# Mutational analysis of an antibody Fv designed against stage V sporulation protein S

The target is bacterial stage V sporulation protein S: MEVLRVASSSNPKSVAGAIAAVLEQDKQVELLAVGAGAVNQAVKSIAVTRGYVAPKGIELLTMIAFAKIEIDGNEKTAIKFLVEAR

The starting binder is an antibody Fv: VH: EVQLVESGGGVVQPGRSLRLSCAASGFSIGFRALHWVRQAPGKGPEWVAVIHHDENEKHSADSVKGRFTISRDNSFNTLYLQMNSLGPEDTAVYYCARFLWEDDVIILSSNGVFWGQGTLVTVSS VL: QSVLTQPPSVSGAPGQRVTISCTGSSSNIGAGQSVHWYQQLPGRAPKLLIFDNYRRPSGVPDRFSGSKSGTSASLAITGLQTEDEAYYYCQSYDKKEKRTVFGGGTKVTVL

This is the structural model for those sequences.
């Protein structure tokens, strides 16, 4: 499964392109976001992705959970978005 | 399996033009940023240009700006580099590449980076 | 010139540990941007060795490791083997220039 780390500075269109590219090869992709700004960009990115995949008849379902990840040797709590193509 | 195969290199005189192609297989180029990176003999890699999934978003290094144009044709899954006004400083192996990241987004996958095998461009008189 | 600075060469005997530094600036590594490492054998394209500072791709031995601190990153090779003789490049993203940036490369020589 592919995992994307989204930042508060991430461009939602760029993230959406990455999501759509992964979903060409796999039914699922995971987004990880640390902090409110990154969460906002992740949500926007999923919304943009719907427009990219809708012409192909693909719908997206998203499950949201907490996750712990390591950044620069430090454990951080992230929000995980599991995006599934249907 | 993902593959990137460059072609179109050769020996040319200064001032001439070449067009490089990069045939992609195993993924659709329409959703990923693709790069040209060159490596002069005995030197490290130098980024040349990028084209994002939105064809209106492309950028090139200052050293080639105005002379090189990156483009793609999604129906043939092929990336191009049009190189005009070539000089000796443009002599290098040219690679097309797909990286793990799209701007600040990091793809945390062990198999996300691909380079082609490269095509040699030699500019000499 | 390369944006990221690496030593031109390092060497070690088989079994030893060598390290390769990669020094950037406040607009790339110092801005929190990830560092990636490539191994390049003569006549071959670069191969991903380490990504996102310390992560190893499948098939890369655990004797390769990476770290990042401040404006610099480091690649370590422990248990040095003759097949490790190659060029090694670091790569990052520059937020000011909005582009990928590379190191000039380090030749590892196995004595």
């Amino acid at each position: 499964m592919e995992v994307l780390r989204v930042a508060s500075s991430s461009n939602p269109k760029s993230v959406a392109g990455a999501i759509a590219a992964v979903l060409e090869q796999d039914k699922q992709v995971e987004l990880l976001a640390v902090g409110a700004g990154a969460v906002n960009q992740a949500v926007k990115s999923i919304a943009v992705t719907r427009g990219y995949v809708a012409p192909k008849g693909i719908e997206l379902l998203t499950m949201i959970a907490f996750a712990k990840i390591e950044i620069d040797g430090n454990e951080k709590t992230a929000i995980k978005f599991l995006v599934e193509a249907r | 399996e993902v593959q990137l195969v460059e072609s179109g290199g050769g020996v040319v005189q200064p001032g001439r033009s070449l067009r490089l192609s990069c045939a992609a297989s195993g993924f659709s180029i329409g959703f990923r940023a693709l790069h040209w990176v060159r490596q002069a003999p005995g030197k490290g890699p130098e980024w040349v240009a990028v084209i994002h999934h939105d064809e209106n978003e492309k950028h090139s290094a200052d050293s080639v700006k105005g002379r090189f144009t990156i483009s793609r044709d999604n129906s043939f899954n092929t990336l191009y580099l049009q190189m005009n006004s070539l000089g000796p400083e443009d002599t290098a192996v040219y690679y097309c590449a797909r990286f793990l990241w799209e701007d600040d987004v990091i793809i945390l996958s062990s198999n996300g980076v691909f380079w082609g095998q490269g095509t040699l461009v030699t500019v000499s008189s | 010139q390369s944006v990221l600075t690496q030593p031109p060469s390092v060497s070690g005997a088989p079994g030893q540990r060598v390290t390769i530094s990669c020094t950037g600036s406040s607009s790339n590594i110092g801005a929190g941007q990830s560092v990636h490492w490539y191994q390049q054998l003569p006549g071959r394209a670069p191969k991903l060795l380490i990504f996102d500072n310390y992560r190893r791709p499948s098939g890369v031995p655990d004797r390769f490791s990476g770290s990042k601190s401040g404006t610099s990153a480091s690649l370590a090779i422990t248990g040095l083997q003759t097949e490790d003789e190659a060029y090694y490049y670091c790569q990052s993203y520059d937020k000011k220039e909005k582009r990928t940036v590379f190191g000039g490369g380090t030749k590892v020589t196995v004595l």

The site has two parts. Heavy-chain CDR-H1 and CDR-H2 cover a helical face spanning target Lys13 to Gln25 and including Tyr52. CDR-H3 pairs with the target strand from Val3 to Arg5 and reaches the loop around Ser9, while the light chain meets target Arg5 and Asp72. Numbering is sequential along each chain.

All structures and effects on binding are computed estimates, presumably reasonable but not measured. Each candidate is made from the template, the best design so far, and is compared with it.

## 1. Heavy-chain Ile107→Met

With Ile107→Met, predicted binding stays level. Both side chains rest against target Leu4, so the flexible methionine appears to supply much the same hydrophobic contact as the branched isoleucine. The starting design remains the template.

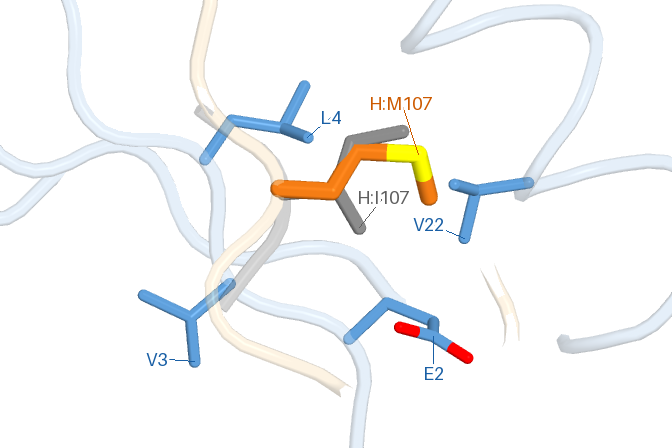
Heavy-chain Ile107→Met near target Leu4 and Val22, with the old side chain gray, the new one orange and target residues blue. In every panel, a dashed line is a polar contact in that particular model; the discussion ignores those that don't recur across predictions.

## 2. Heavy-chain Phe31→Tyr, Trp101→Glu and Ile106→Leu

Together these mutations probably improve binding, and the candidate becomes the template. Heavy-chain Tyr31 keeps the phenylalanine's contacts with target Ala20, Ala21, Glu24 and Tyr52, reaches Gly17, and adds hydrogen bonds to Lys56 and the Tyr52 backbone. Heavy-chain Leu106 preserves the backbone pairing and packing with target Arg5, while position 101 makes no lasting contact in either form.

Nearby, heavy-chain Asp103 and Asp104 settle against target Asn11 and Ser9, respectively. The tyrosine hydroxyl is an attractive explanation, since it adds polar bonds without sacrificing the ring, but its contribution is not isolated.

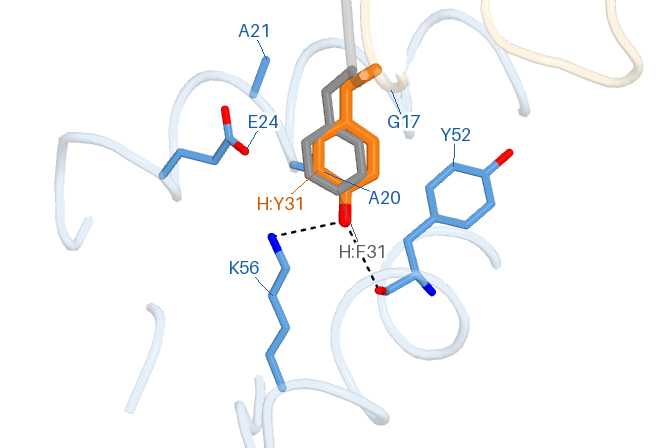
Heavy-chain Phe31→Tyr with target Ala20, Ala21, Tyr52 and Lys56.

## 3. Heavy-chain Asp104→Tyr

The predicted outcome of Asp104→Tyr is no change in engagement, so the template stands. Tyrosine gives up the hydrogen bond to target Ser9 but lies against Ser9 and Ser10, keeping the backbone bond to the latter. Added packing may offset the lost polar contact.

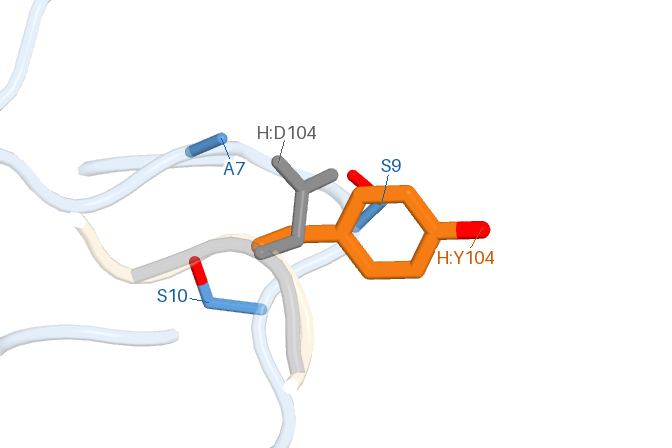
Heavy-chain Asp104→Tyr with target Ala7, Ser9 and Ser10.

## 4. Heavy-chain Tyr31→Arg and Arg32→His

For the binder carrying this pair, modelled association is strongly disfavored relative to the template. Heavy-chain Arg31 forms a salt bridge with target Glu24, but abandons Gly17 and Tyr52 and brings positive charge close to Lys56. Heavy-chain His32 still touches target Ala21.

Heavy-chain His53 also releases target Tyr52 while gaining a bond to the Ser14 backbone, and heavy-chain Ser28 loses its backbone bond to target Glu24. A salt bridge seems poor compensation for this disrupted network.

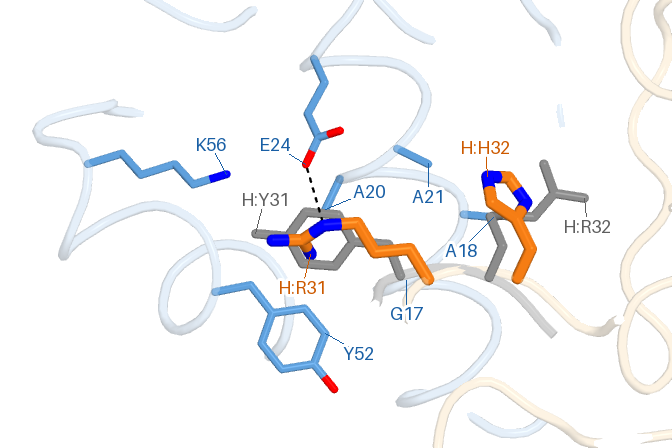
Heavy-chain Tyr31→Arg and Arg32→His with target Ala21, Glu24, Tyr52 and Lys56.

## 5. Heavy-chain Asp104→Asn

Given Asp104→Asn, computed binding holds steady, and the mutation is not adopted. The amide retains the aspartate's hydrogen bond to target Ser9 and the backbone bond to Ser10, and packs against both serines. Negative charge therefore seems dispensable here.

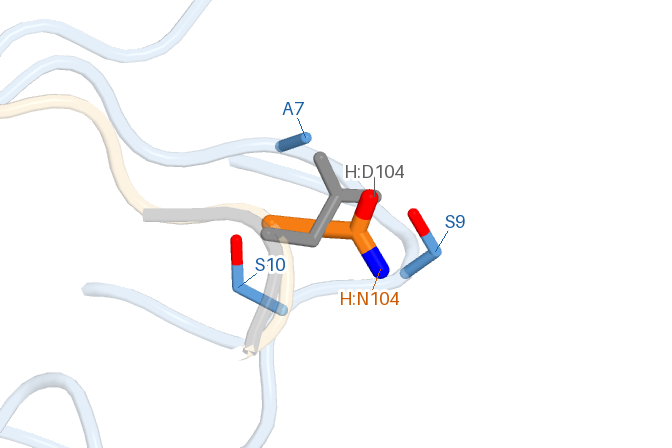
Heavy-chain Asp104→Asn with target Ser9 and Ser10.

## 6. Heavy-chain Gly26→Arg, Phe27→Tyr and Ser109→Leu

This combination probably impairs binding severely. Heavy-chain Arg26 keeps the backbone bond to target Gln25, while position 27 loses an already marginal contact. Heavy-chain Leu109 cannot reproduce the serine's hydrogen bond to target Glu2 and only grazes Glu2 and Val22. Heavy-chain Tyr31 also loses its bond to the target Tyr52 backbone. These polar losses may contribute, but no single mutation can be blamed.

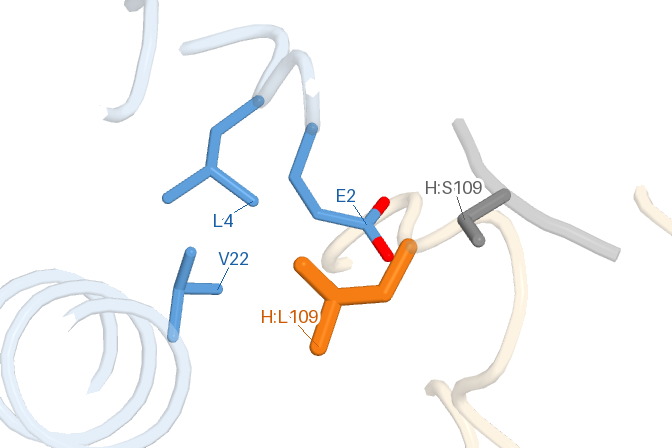
Heavy-chain Ser109→Leu with target Glu2, Leu4 and Val22.

## 7. Heavy-chain His53→Gln and Leu108→Trp

The expected result of these mutations is a loss of engagement. Heavy-chain His53 spans target Lys13, Ser14, Gly17 and Tyr52, hydrogen bonding to Tyr52 and the Lys13 backbone, whereas glutamine holds only Ser14. Heavy-chain Trp108 keeps the leucine's contacts and extends to target Leu32 and Ile69. The lost histidine contacts may outweigh this extra hydrophobic surface, although the bulky indole could carry its own cost.

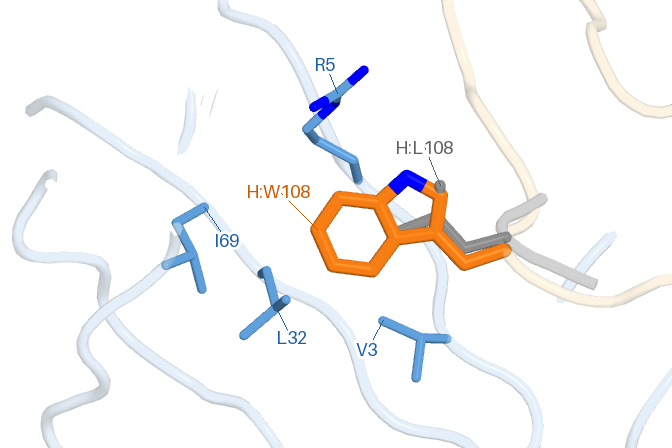
Heavy-chain Leu108→Trp with target Val3, Arg5, Leu32 and Ile69.

## 8. Heavy-chain Tyr31→Gln and Ser109→Arg

With both mutations, predicted association is far less favorable than for the template. Heavy-chain Gln31 retains only target Ala21 and Glu24 from the tyrosine's broad footprint. Heavy-chain His53 lets go of target Lys13, and heavy-chain Ser28 loses its backbone bond to target Glu24. Heavy-chain Arg109 exchanges the serine's hydrogen bond for a salt bridge with target Glu2. As in candidate 4, a new charge pair apparently fails to make up for a loosened hold on the helical face.

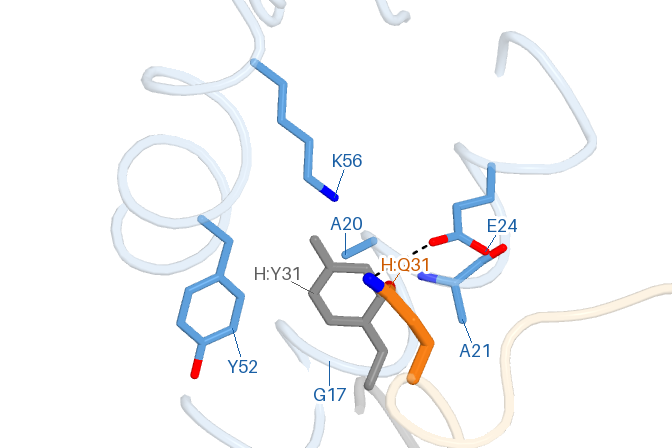
Heavy-chain Tyr31→Gln with target Ala21, Glu24, Tyr52 and Lys56.

## 9. Heavy-chain Asp104→Gly and Leu108→Thr

Modelled binding drops with this pair. Heavy-chain Gly104 has no stable contact with the target's serine loop. Heavy-chain Thr108 merely brushes target Val3, losing the leucine's backbone pairing there and its packing against Arg5. Heavy-chain Tyr31 and Asp103 also lose packing with target Tyr52 and Asn11, respectively. Threonine may be too short and polar to anchor the strand, though this candidate cannot separate the two mutations.

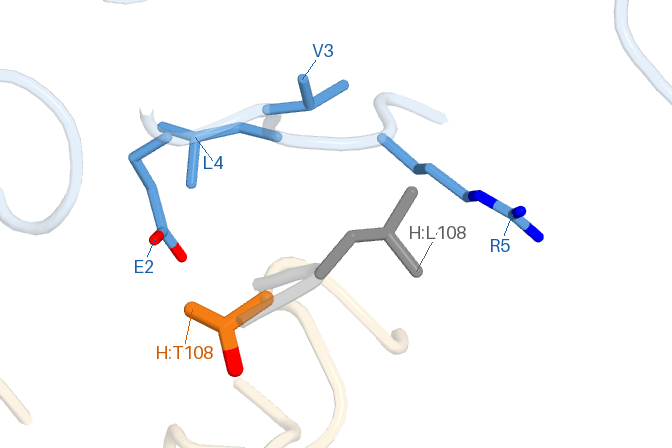
Heavy-chain Leu108→Thr with target Val3 and Arg5.

## 10. Heavy-chain Leu106→Tyr, light-chain Asp52→His and Lys95→Ile

These mutations are predicted to weaken binding greatly. Heavy-chain Tyr106 meets target Arg5 much as leucine does. However, light-chain His52 forfeits the salt bridge to that arginine, and light-chain Ser34 loses its hydrogen bond to it. Light-chain Ile95 cannot replace the lysine's bond to target Ser9. Depriving a charged guanidinium of its polar partners is a plausible cause, though not an isolated one.

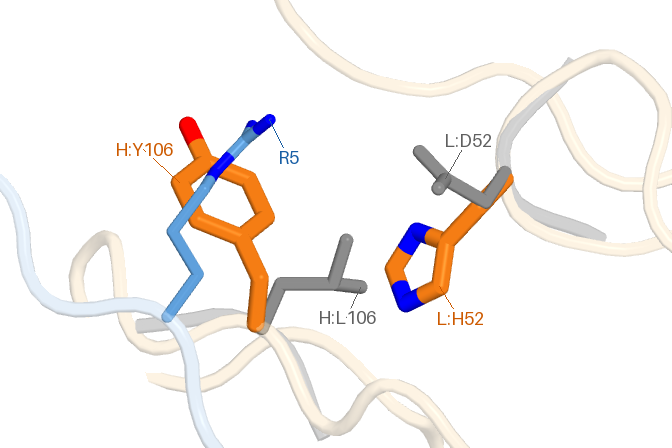
Heavy-chain Leu106→Tyr and light-chain Asp52→His with target Arg5.

## 11. Heavy-chain Ile107→Met and light-chain Lys98→Arg

The computed outcome of this pair is improved engagement, and both mutations enter the template. Heavy-chain Met107 lies against target Leu4 as isoleucine does, and neither residue at light-chain position 98 makes a persistent contact. Heavy-chain Arg32 gains target Ala18, while heavy-chain Tyr31 loses its bond to the target Tyr52 backbone and heavy-chain His53 its packing with target Ser14.

Because methionine alone is neutral in candidate 1, the gain presumably requires the light-chain arginine, alone or in combination. The contacts do not reveal why.

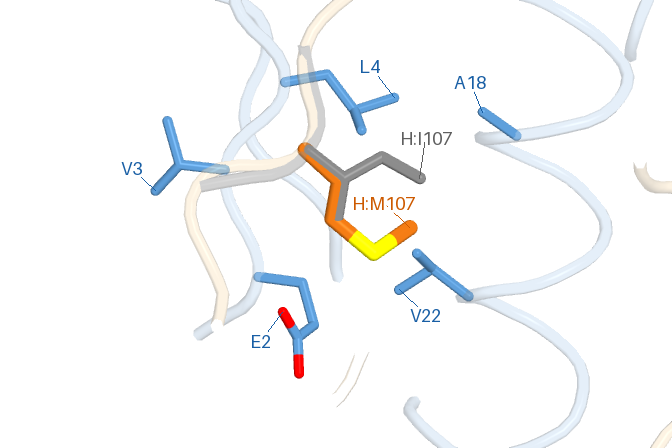
Heavy-chain Ile107→Met with target Leu4, Ala18 and Val22.

## 12. Heavy-chain Ser28→Leu and Asp104→Asn

For this candidate, predicted association is disfavored relative to the new template. Heavy-chain Leu28 keeps the backbone bond to target Glu24 but replaces the serine's side-chain hydrogen bond with nonpolar contact. Heavy-chain Asn104 reproduces the aspartate's contacts and is neutral in candidate 5. The leucine is thus the likelier cause, as a carboxylate generally prefers a hydroxyl neighbor to a hydrocarbon.

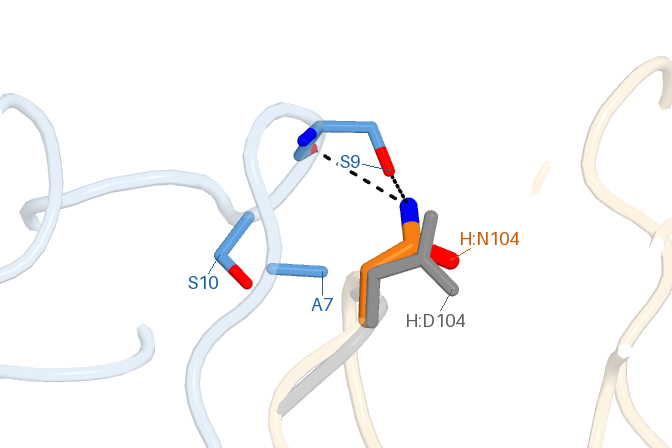
Heavy-chain Asp104→Asn with target Ala7, Ser9 and Ser10.

## 13. Heavy-chain Phe27→Ile and Arg32→Thr

Expected binding falls with these mutations. Heavy-chain position 27 only skims target Glu24 in either form. Heavy-chain Arg32 lies across target Ala18 and Ala21, contacts that threonine lacks, and heavy-chain Asp103 loses its backbone pairing with target Asn11. Arginine's length may be useful here for packing, although removing the phenylalanine could also alter the loop's shape.

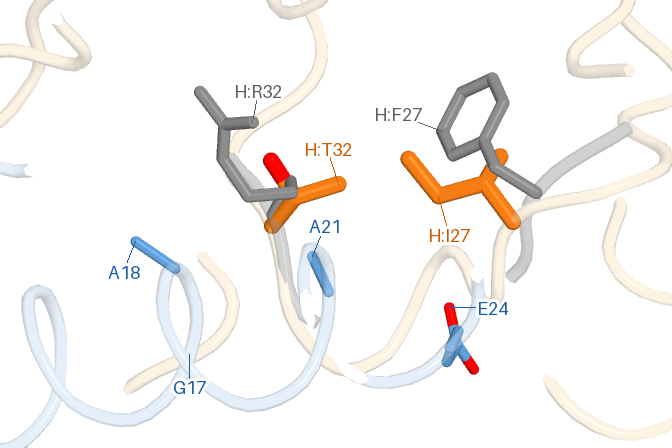
Heavy-chain Phe27→Ile and Arg32→Thr with target Ala18, Ala21 and Glu24.

## 14. Heavy-chain Leu108→Ala

Leu108→Ala probably impairs binding sharply. The backbone bond to target Val3 survives, but side-chain packing against Val3 and Arg5 disappears, and heavy-chain His53 no longer rests on target Tyr52. As a lone mutation, it ties the loss to this position and suggests that strand pairing needs a substantial hydrophobic side chain to support it.

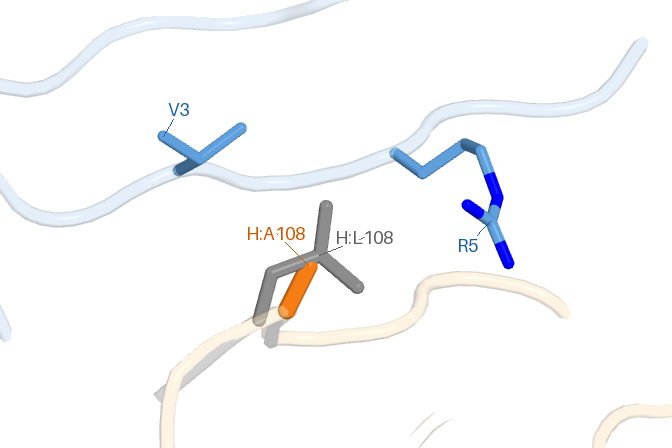
Heavy-chain Leu108→Ala with target Val3 and Arg5.

## 15. Heavy-chain Asp104→Gly

The modelled effect of Asp104→Gly is an improvement in engagement, and the candidate becomes the template. Glycine sheds the aspartate's side-chain contacts with target Ser9 and Ser10 but keeps the backbone bond to Ser10, while neighboring heavy-chain Val105 gains target Leu4. Greater backbone freedom may let the loop seat more comfortably. The loss in candidate 9 now points toward heavy-chain Leu108→Thr, although the templates differ.

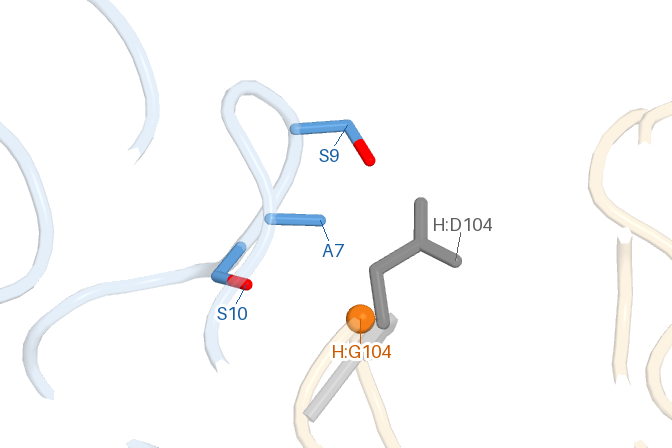
Heavy-chain Asp104→Gly with target Ser9 and Ser10.

## 16. Heavy-chain Asp103→Ala and Met107→His, light-chain Ser34→Gly

With these mutations, computed association is heavily disfavored relative to the template. Heavy-chain Ala103 keeps its backbone pairing with target Asn11 but loses the hydrogen bond to Ser14 and packing against both. Light-chain Gly34 lacks the hydroxyl that bonds to target Arg5. Heavy-chain His107 touches target Leu4 and now Ala18, while heavy-chain Val105 and Arg32 lose those respective contacts. The penalty may be spread across all three sites.

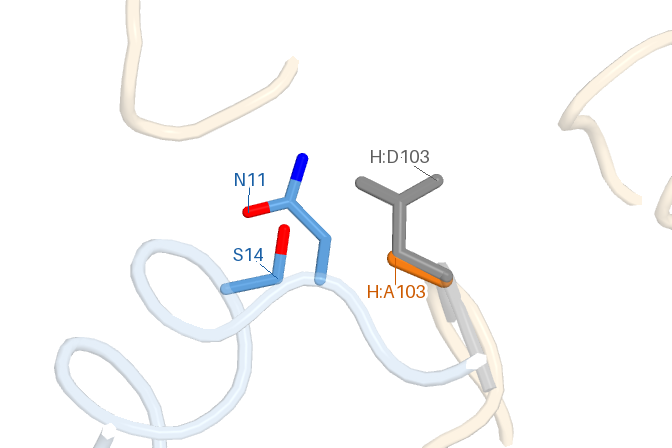
Heavy-chain Asp103→Ala with target Asn11 and Ser14.

## 17. Heavy-chain Val113→Pro and light-chain Gln33→Tyr

Predicted binding remains about level with this pair, and the template is retained. Heavy-chain position 113 has no sustained contact before or after, and light-chain Tyr33 only glances off target Ser9, which the glutamine does not engage. Heavy-chain Met107 gains contact with target Glu2, and light-chain Tyr54 bonds to the target Glu70 backbone, without evident benefit.

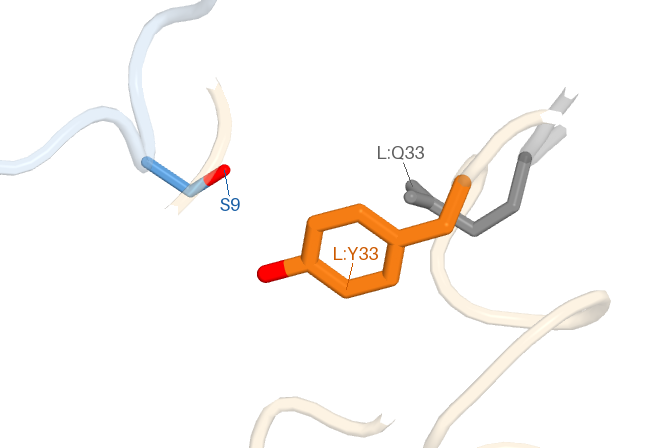
Light-chain Gln33→Tyr with target Ser9.

## The final design and the target's preferences

The best design overall is candidate 15: VH: EVQLVESGGGVVQPGRSLRLSCAASGFSIGYRALHWVRQAPGKGPEWVAVIHHDENEKHSADSVKGRFTISRDNSFNTLYLQMNSLGPEDTAVYYCARFLEEDGVLMLSSNGVFWGQGTLVTVSS VL: QSVLTQPPSVSGAPGQRVTISCTGSSSNIGAGQSVHWYQQLPGRAPKLLIFDNYRRPSGVPDRFSGSKSGTSASLAITGLQTEDEAYYYCQSYDKKERRTVFGGGTKVTVL

It carries heavy-chain Phe31→Tyr, Trp101→Glu, Asp104→Gly, Ile106→Leu and Ile107→Met, together with light-chain Lys98→Arg. Its predicted binding is far better than that of the starting design, and its interface is modelled with confidence.

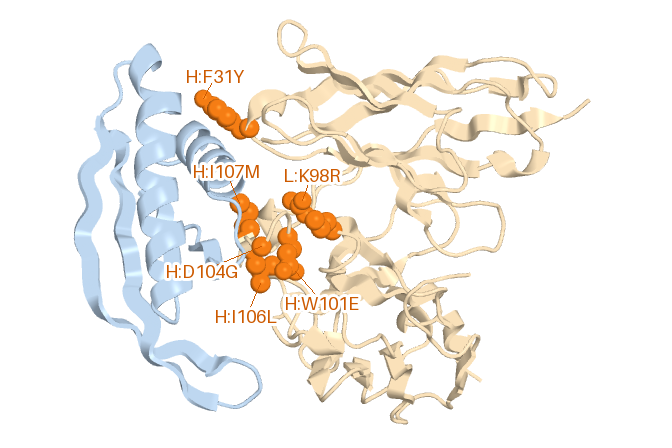
The final complex, with the target pale blue, the binder pale orange and side chains that differ from the start as orange spheres.

On the helical face, the predictions favor side chains that combine packing with hydrogen bonding: heavy-chain Tyr31 over target Ala20 and Ala21 and reaching Lys56, and heavy-chain His53 between target Lys13 and Tyr52. They also favor a hydroxyl at heavy-chain position 28 for target Glu24, and a long side chain at heavy-chain position 32. These preferences are inferred from combined mutations.

Along the strand, the predictions favor backbone pairing through heavy-chain positions 106 and 108, supported by hydrophobic side chains from 105 to 108. Leucine at 108 has the most direct evidence. Heavy-chain position 104 tolerates varied residues but does best as glycine. The preferred designs also keep heavy-chain Asp103 for target Ser14, heavy-chain Ser109 for target Glu2, and light-chain Ser34 and Asp52 for target Arg5.

The predictions argue against shrinking heavy-chain Leu108, removing the ring at heavy-chain position 31, or stripping the polar partners from target Arg5. A new salt bridge or a larger side chain is not expected to help when these established contacts are lost along the way.